Engineer: The target is a DUF4258 domain-containing protein from the Parcubacteria group.

Target sequence: MFFKYPQNDQRFIWTRHAIEKMKYYGLSEQKLRKLFYKHKREEEGIAPATIAIMNTVGSSKRPTEIWLMYQLTKDQKVKIITAWRYPGVSKKQEIPIPDDIMLTLQK

Starting minibinder: MSKPGKKTIELTQRLKDEADYDEARVILVFALIYFKGKGEKEAVDQLLEIWPEVVKMDAEARRAAQ

Folding the sequences together gives this model.
């Protein structure tokens, strides 16, 4: 079973890093496109023009979140810079940091 | 004594110098969130100084690859 690589189009640009994370977390292009158009929460990043959006998945006993972070380009395309799963429930106004990134930042 | 965020700033600069702009951007966006949340204003300011160059060089690299 091969990973289907997402296709850039007039709306979405998929970065190399985002594609690697989609493979790692098992997040399809279709799932992330749906998340962009319908999401539970939107959070602003600190970096300019950076937005993170999420939906909840999983059960009430083991809630998880699917996150997508994107930047708007000057020509109004949505550049998908990363995606991840968060094994828990984030608070409002927080963007949970992926574990591998957190380990890097704590060094 | 190393300042908070020094290793992260060095990593980001190294990734930028190696033209790994996708990874540099990812480190930057999360480092900004992390250090802002810890109240490390100097680290946030230094990371924001790197941000415009990473965005500019990434755009130039994408155009050159077409």
């Amino acid at each position: 079973m091969f990973f289907k690589y997402p296709q850039n189009d007039q709306r979405f640009i998929w970065t190399r890093h985002a594609i690697e994370k989609m493979k790692y977390y098992g997040l399809s292009e279709q799932k992330l496109r749906k998340l962009f158009y319908k999401h539970k929460r939107e959070e602003e990043g600190i970096a300019p023009a950076t937005i993170a959006i999420m939906n909840t998945v999983g059960s009430s006993k083991r809630p998880t979140e699917i996150w997508l972070m994107y930047q708007l380009t000057k020509d109004q395309k949505v550049k998908i810079i990363t995606a991840w799963r968060y094994p828990g429930v984030s608070k409002k106004q927080e963007i949970p940091i992926p574990d591998d990134i957190m380990l890097t930042l704590q060094k | 004594m190393s300042k908070p965020g020094k290793k992260t700033i060095e990593l980001t600069q190294r990734l930028k110098d190696e033209a790994d702009y996708d990874e540099a951007r990812v480190i930057l966006v999360f480092a900004l969130i992390y250090f802002k949340g810890k109240g490390e204003k100097e680290a946030v300011d230094q990371l924001l100084e790197i941000w415009p160059e990473v965005v500019k060089m990434d755009a130039e690299a994408r155009r050159a690859a077409q």

Analyst: Every structure and binding outcome here is computed, not measured.

Engineer: The first round is E23Q. Glu23, in the binder's second helix, hydrogen-bonds to target His17. How does the replacement affect binding?

Analyst: Predicted binding is essentially unaltered, so the starting design stays. Gln23 only grazes His17, which suggests that the hydrogen bond contributes little on balance.

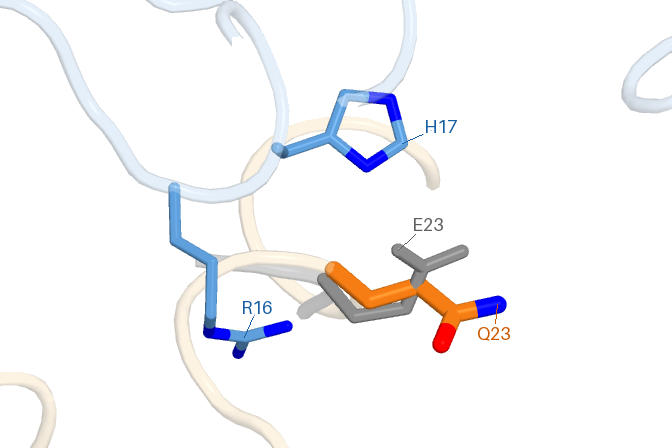
E23Q beside target Arg16 and His17, with the old side chain gray, the new one orange and target residues blue. Dashes in these pictures mark polar contacts in a single prediction; the text counts only contacts that most of the models share.

Engineer: Next come P4Q, V26A and E60A. Val26 rests against target His17, while Pro4 in the first helix and Glu60 in the third have no steady contact. Would these strengthen the grip?

Analyst: Yes, greatly, in the prediction, and this becomes the best design so far. Gln4 lies against target Gln106 and hydrogen-bonds to its backbone, Ala26 still meets His17, and Ala60 stays clear. Binder Val29 also reaches target Ile46. The new bond or a closer fit around alanine may help, but no replacement can be credited alone.

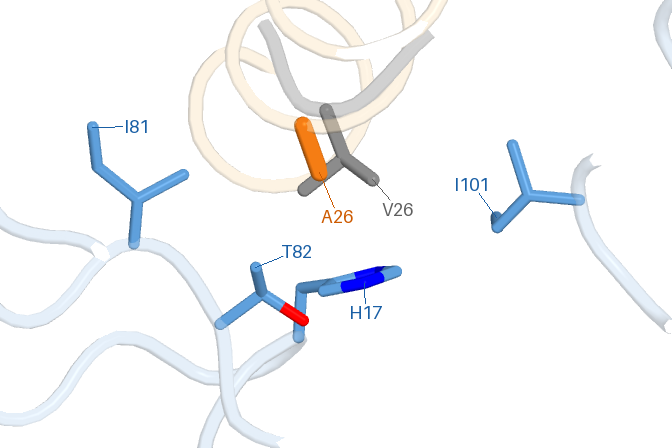
V26A among target His17, Ile81, Thr82 and Ile101.

Engineer: On that design, consider I27M, A31V and L32I in the second helix. Ile27 skims target Ile101 and Thr104, Ala31 skims Leu105, and Leu32 skims Ile46 and Ala47. Does the association become less stable?

Analyst: Yes, it is predicted to be far less stable, and all three are dropped. No reliable bound arrangement emerges. Branching close to the backbone at 31 and 32 could strain the helix, but the cause is unresolved.

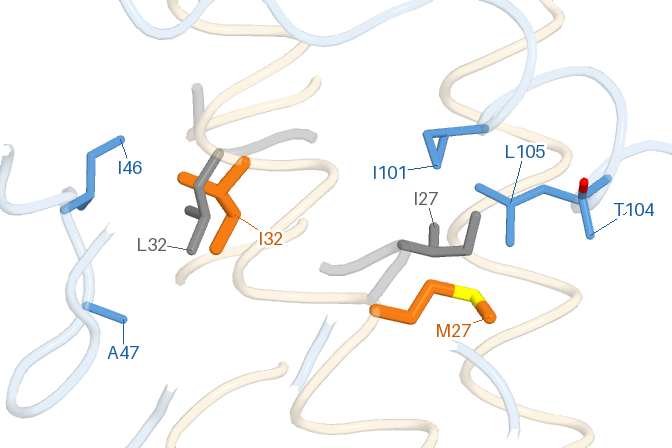
L32I and I27M near target Ile46, Ala47, Ile101, Thr104 and Leu105.

Engineer: Glu10, in the binder's first helix, has no lasting contact with the target. Characterise the effect of E10R.

Analyst: Predicted binding improves, and Arg10 joins the best design so far. It makes no steady contact either, so the interface doesn't explain the gain. Reversing the charge might act through the binder's own fold or longer-range electrostatics.

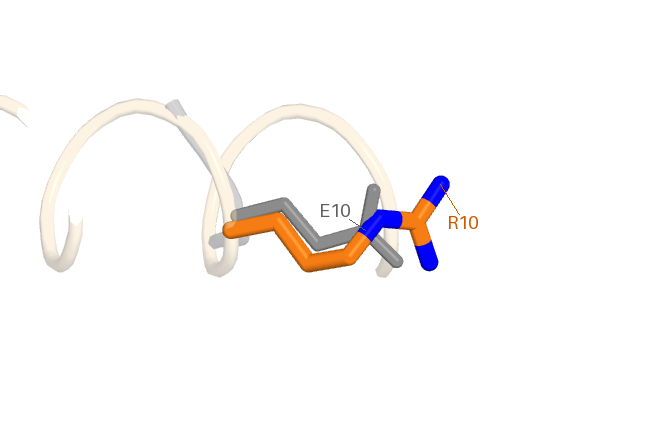
E10R, with no target residue close enough to be drawn.

Engineer: Now L11M, F30Y and I33V. Leu11 brushes target Thr104. Phe30 nestles among target Met69, Thr82, Trp84, Ile97, Pro98 and Ile101, and Ile33 touches Ile46, Ile95 and Ile97. Would the binder hold more tightly?

Analyst: No, the modelled grip is much weaker, so the set is discarded. Met11 still brushes Thr104. Tyr30 hydrogen-bonds to target His17 and Thr82 but leaves Met69 and Pro98, and the shorter Val33 loses Ile46. Poorer hydrophobic packing is plausible, though this round can't apportion the blame.

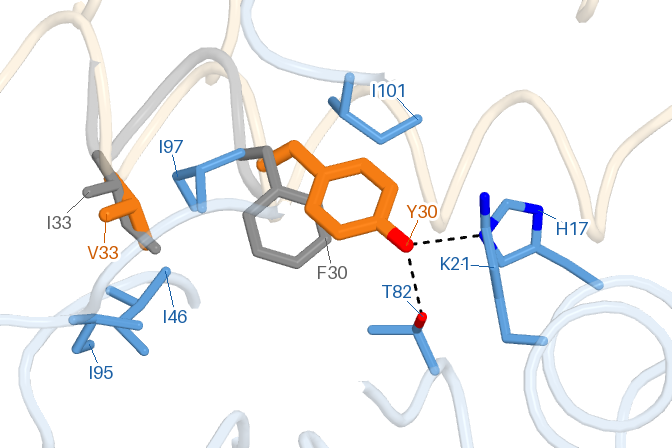
F30Y and I33V with target His17, Ile46, Thr82, Ile95, Ile97 and Ile101.

Engineer: Take K7A, Y34Q and W51L. Lys7 lies against target Lys107, Tyr34 against Ile97, Met102, Leu105 and Gln106, and the third helix's Trp51 against Ala47, Pro48 and Gln71. Do these loosen the complex?

Analyst: Yes, the prediction is much worse, with no trustworthy placement of the binder, and none is kept. Removing two broad aromatic surfaces probably costs considerable packing, but their separate effects are unknown.

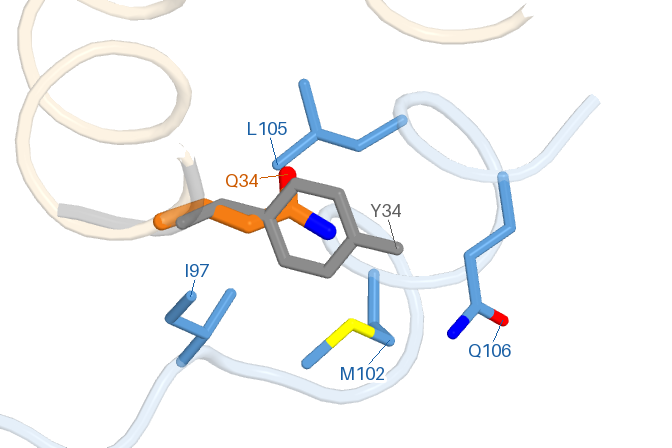
Y34Q laid onto the earlier design's pose, beside target Ile97, Met102, Leu105 and Gln106.

Engineer: What do R25Y, V29I and R62K do to binding? Arg25 hydrogen-bonds to target Gln71 and lies against Lys79 and Ile81. Val29 touches target Ile46, Met69 and Ile81, and Arg62 sits near the similarly charged Lys79.

Analyst: Computed binding suffers heavily, so they are set aside. Tyr25 keeps the Gln71 bond, Ile29 trades Ile46 for Ala47, and Lys62 remains near Lys79. Binder Asp20 loses its salt bridge to target Arg16. Extra bulk in the second helix may shift how it sits.

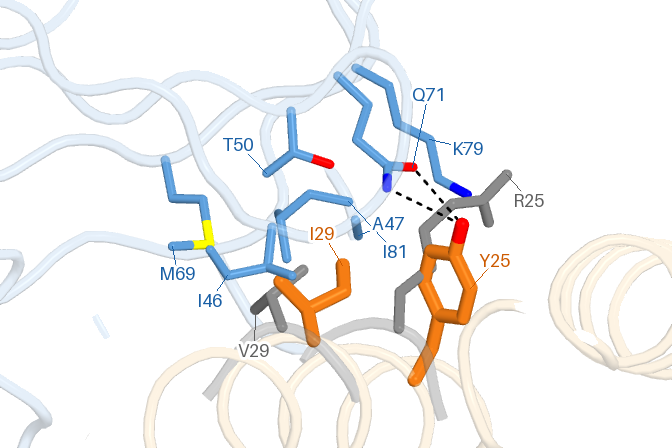
V29I and R25Y with target Ile46, Ala47, Met69, Gln71, Lys79 and Ile81.

Engineer: Binder Lys36 hydrogen-bonds to the backbone of target Gly45 and Ile46, in a loop. Would K36I give a firmer hold?

Analyst: No, the hold is predicted to be far weaker, and lysine stays. Ile36 touches Ile46, but its side chain cannot hydrogen-bond, and binder Val29 also slips off Ile46. That loop seems to prefer a long, polar partner here.

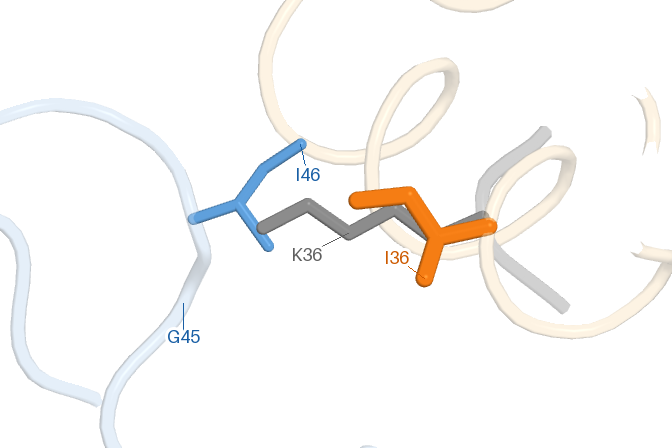
K36I beside target Gly45 and Ile46.

Engineer: Val55, in the binder's third helix, only just reaches target Gln71. Does V55K destabilise the association?

Analyst: Yes, severely, according to the prediction, so valine remains. The binder finds no dependable docking position. A long, charged side chain may fit badly here, or add repulsion near target Lys79, but there are no contacts to confirm either.

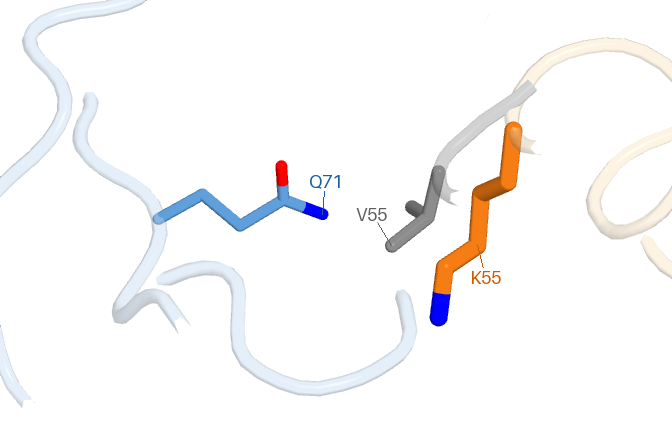
V55K near target Gln71.

Engineer: Now F30Y alone, where Phe30 fills the largely hydrophobic pocket around target Trp84, Ile97 and Ile101. How does binding respond?

Analyst: It falls steeply in the model, and Phe30 is retained. Tyr30 again bonds to target His17 and Thr82, and it touches Leu105, but it loses Met69, Trp84, Ile97 and Pro98. The hydroxyl apparently draws the ring away from its nonpolar partners. This replacement could by itself account for the fifth round's loss.

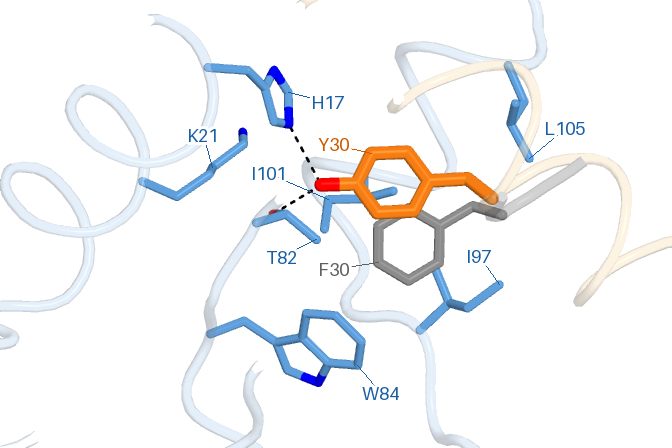
F30Y among target His17, Thr82, Trp84, Ile97, Ile101 and Leu105.

Engineer: Binder Ile33 spans target Ile46, Ile95 and Ile97. Would I33G strengthen the grip?

Analyst: No, the expected grip weakens sharply, and isoleucine stays. Gly33 scarcely reaches Ile46 and loses the other two. Removing the side chain probably leaves a gap between hydrophobic loops, and glycine also tends to loosen helices.

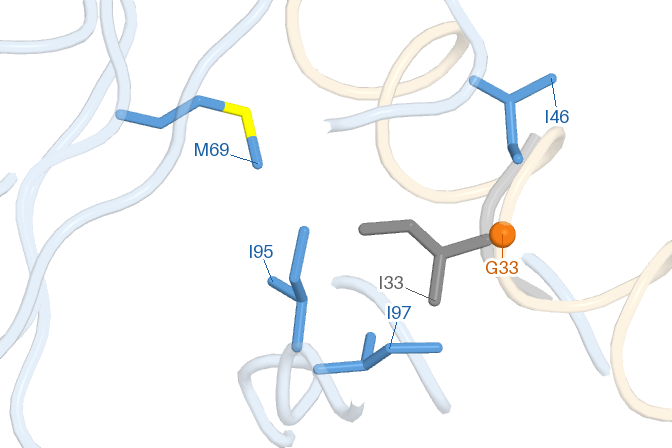
I33G with target Ile46, Met69, Ile95 and Ile97.

Engineer: Then F30W, again at the phenylalanine enclosed by target residues including Thr82, Trp84 and Ile97. Is the complex less stable?

Analyst: Yes, much less in the prediction, so it isn't adopted. Trp30 keeps phenylalanine's partners and adds target Ile95, so its own contacts don't explain the loss. Binder Gln4 does stop packing against target Gln106. Taken with tyrosine, this suggests a pocket suited to phenylalanine's size and nonpolar ring.

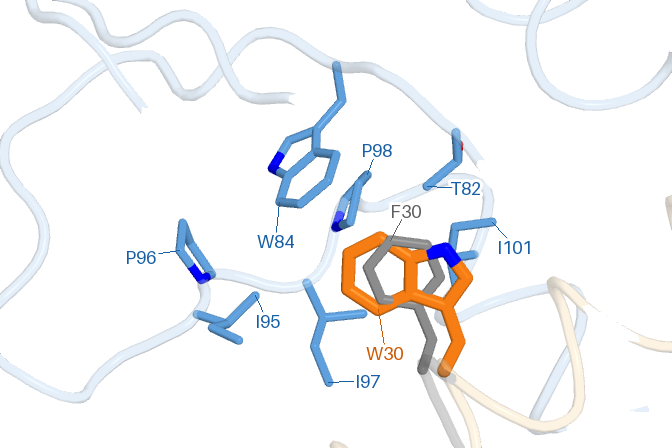
F30W among target Thr82, Trp84, Ile95, Ile97, Pro98 and Ile101.

Engineer: Characterise V29Y, I33V and R62K together. Val29 meets target Ile46, Met69 and Ile81, Ile33 meets Ile46, Ile95 and Ile97, and Arg62 is near Lys79.

Analyst: Predicted binding is far poorer, no convincing complex forms, and the set is dropped. Tyrosine may be too large for valine's space. However, the other two replacements also appeared in earlier losing sets, so none can be singled out.

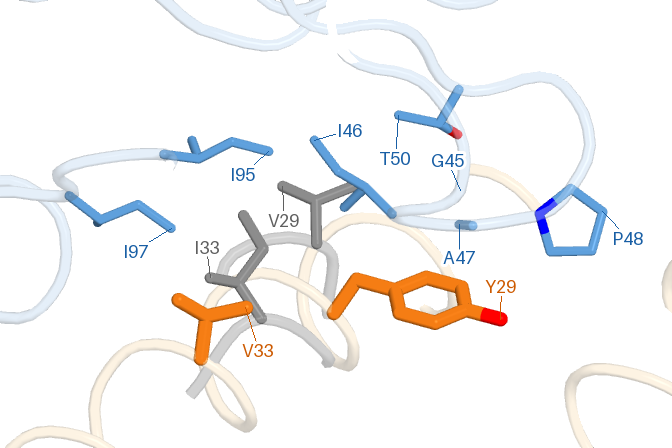
V29Y and I33V near target Ile46, Ala47, Pro48, Ile95 and Ile97.

Engineer: Binder Arg25 bonds to target Gln71 and presses against Ile81 and the positively charged Lys79. Would R25S tighten the hold?

Analyst: Yes, the predicted hold strengthens, making this the best design so far. Ser25 gives up the bond and only brushes Lys79 and Ile81. Binder Leu32 and Lys36 settle against target Ile46, while Val29 and Ile33 leave it. Relief of repulsion and crowding may outweigh the lost bond. Tyrosine also removed the charge, but it was bulky and came with other replacements.

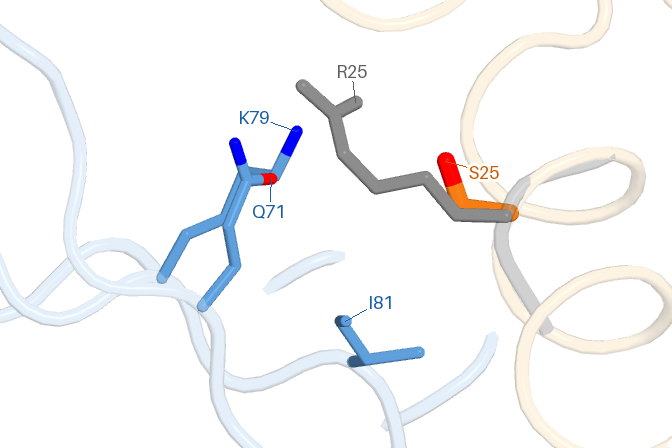
R25S beside target Gln71, Lys79 and Ile81.

Engineer: In that design, Glu23 bonds to target His17 and lies near the similarly charged Glu20. Does E23D make the association less stable?

Analyst: No, computed stability is about the same, and Glu23 stays. Asp23 keeps the bond and adds a salt bridge to target Arg16, while remaining near Glu20. As glutamine was also neutral, this position seems tolerant of different polar side chains.

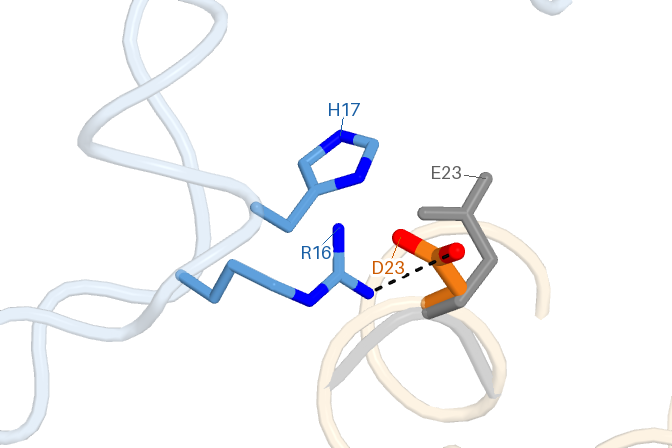
E23D beside target Arg16 and His17.

Engineer: Consider L11A, A31V and D58A. Leu11 grazes target Thr104, Ala31 grazes Leu105, and Asp58 forms a salt bridge with Lys79. What happens to binding?

Analyst: The prediction worsens greatly, and none is carried forward. Ala11 and Ala58 have no steady contact, and Val31 still grazes Leu105. Binder Asp22 now pairs with Lys79 and loses its bond to target Arg16's backbone, while binder Glu23 loses its bond to His17. Removing Asp58 may prompt that rearrangement, though disturbed packing within the binder could also matter.

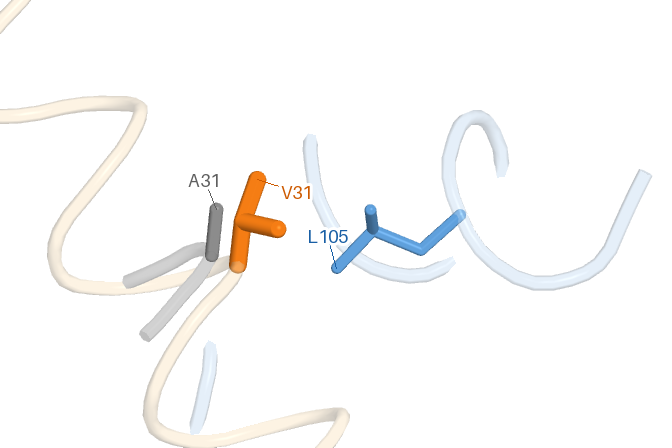
A31V beside target Leu105.

Engineer: Binder Leu32 rests on target Ile46 and Ala47. Would L32W improve the grip?

Analyst: No, the modelled grip weakens, though less drastically, and leucine is kept. Trp32 trades Ala47 for Gly45. Binder Ile33 regains target Ile46, but Lys36 stops packing there. The large ring may crowd its neighbour on this loop.

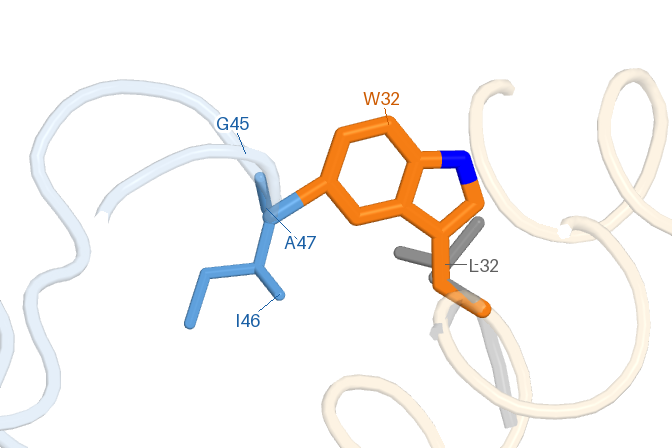
L32W against target Gly45, Ile46 and Ala47.

Engineer: Binder Lys7 now makes only glancing contact with target Lys107. Does K7R weaken the association?

Analyst: No, predicted stability hardly moves, so lysine stays. Arg7 hydrogen-bonds to target Thr104's backbone and lies against Lys107. Bringing those positive charges together may cancel the benefit.

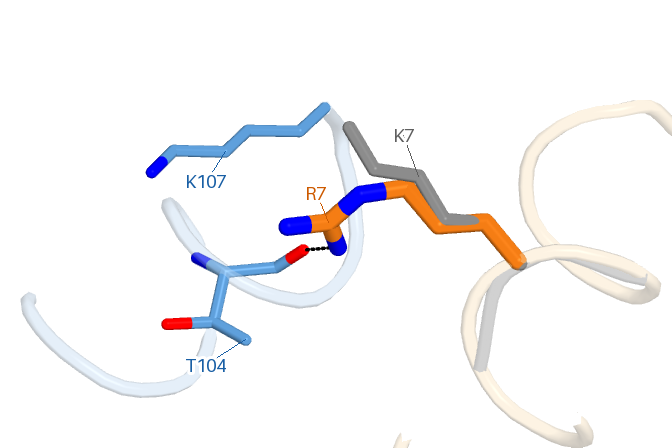
K7R near target Thr104 and Lys107.

Engineer: Which design is best overall?

Analyst: The one from the fourteenth round, carrying P4Q, E10R, R25S, V26A and E60A. It is predicted to bind far better than the start, with a confidently modelled interface.

Final sequence: MSKQGKKTIRLTQRLKDEADYDEASAILVFALIYFKGKGEKEAVDQLLEIWPEVVKMDAAARRAAQ

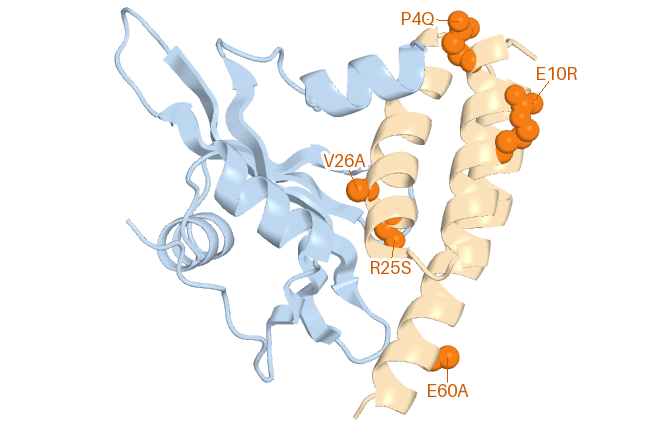
The final complex, with the target pale blue, the binder pale orange and the side chains that differ from the start as orange spheres.

Engineer: What does this target want from a binder?

Analyst: The predictions favor a closely fitted hydrophobic face on the binder's second helix. They want phenylalanine at 30, against target Thr82, Trp84, Ile97, Pro98 and Ile101. Ile33 should cover target Ile95 and Ile97, with leucine at 32 and lysine at 36 along the Ile46 loop.

Binder Val29 on target Met69 and Ile81, Tyr34 on Ile97, Met102 and Leu105, and Trp51 around Pro48 extend that packing. They look worth keeping, although they were only replaced in groups.

Around this core, the predictions favor small, uncharged serine at 25, valine at 55 and arginine at 10, the last for unclear reasons. The best design also has Gln4 against target Gln106, Ala26 against His17, and salt bridges from binder Asp20 and Asp58 to target Arg16 and Lys79, though none was tested alone. Binder positions 7 and 23 tolerate similar polar residues.

The predictions argue against tyrosine or tryptophan at 30, tryptophan at 32, glycine at 33, isoleucine at 36 and lysine at 55, and against adding hydrogen bonds at the expense of the hydrophobic fit.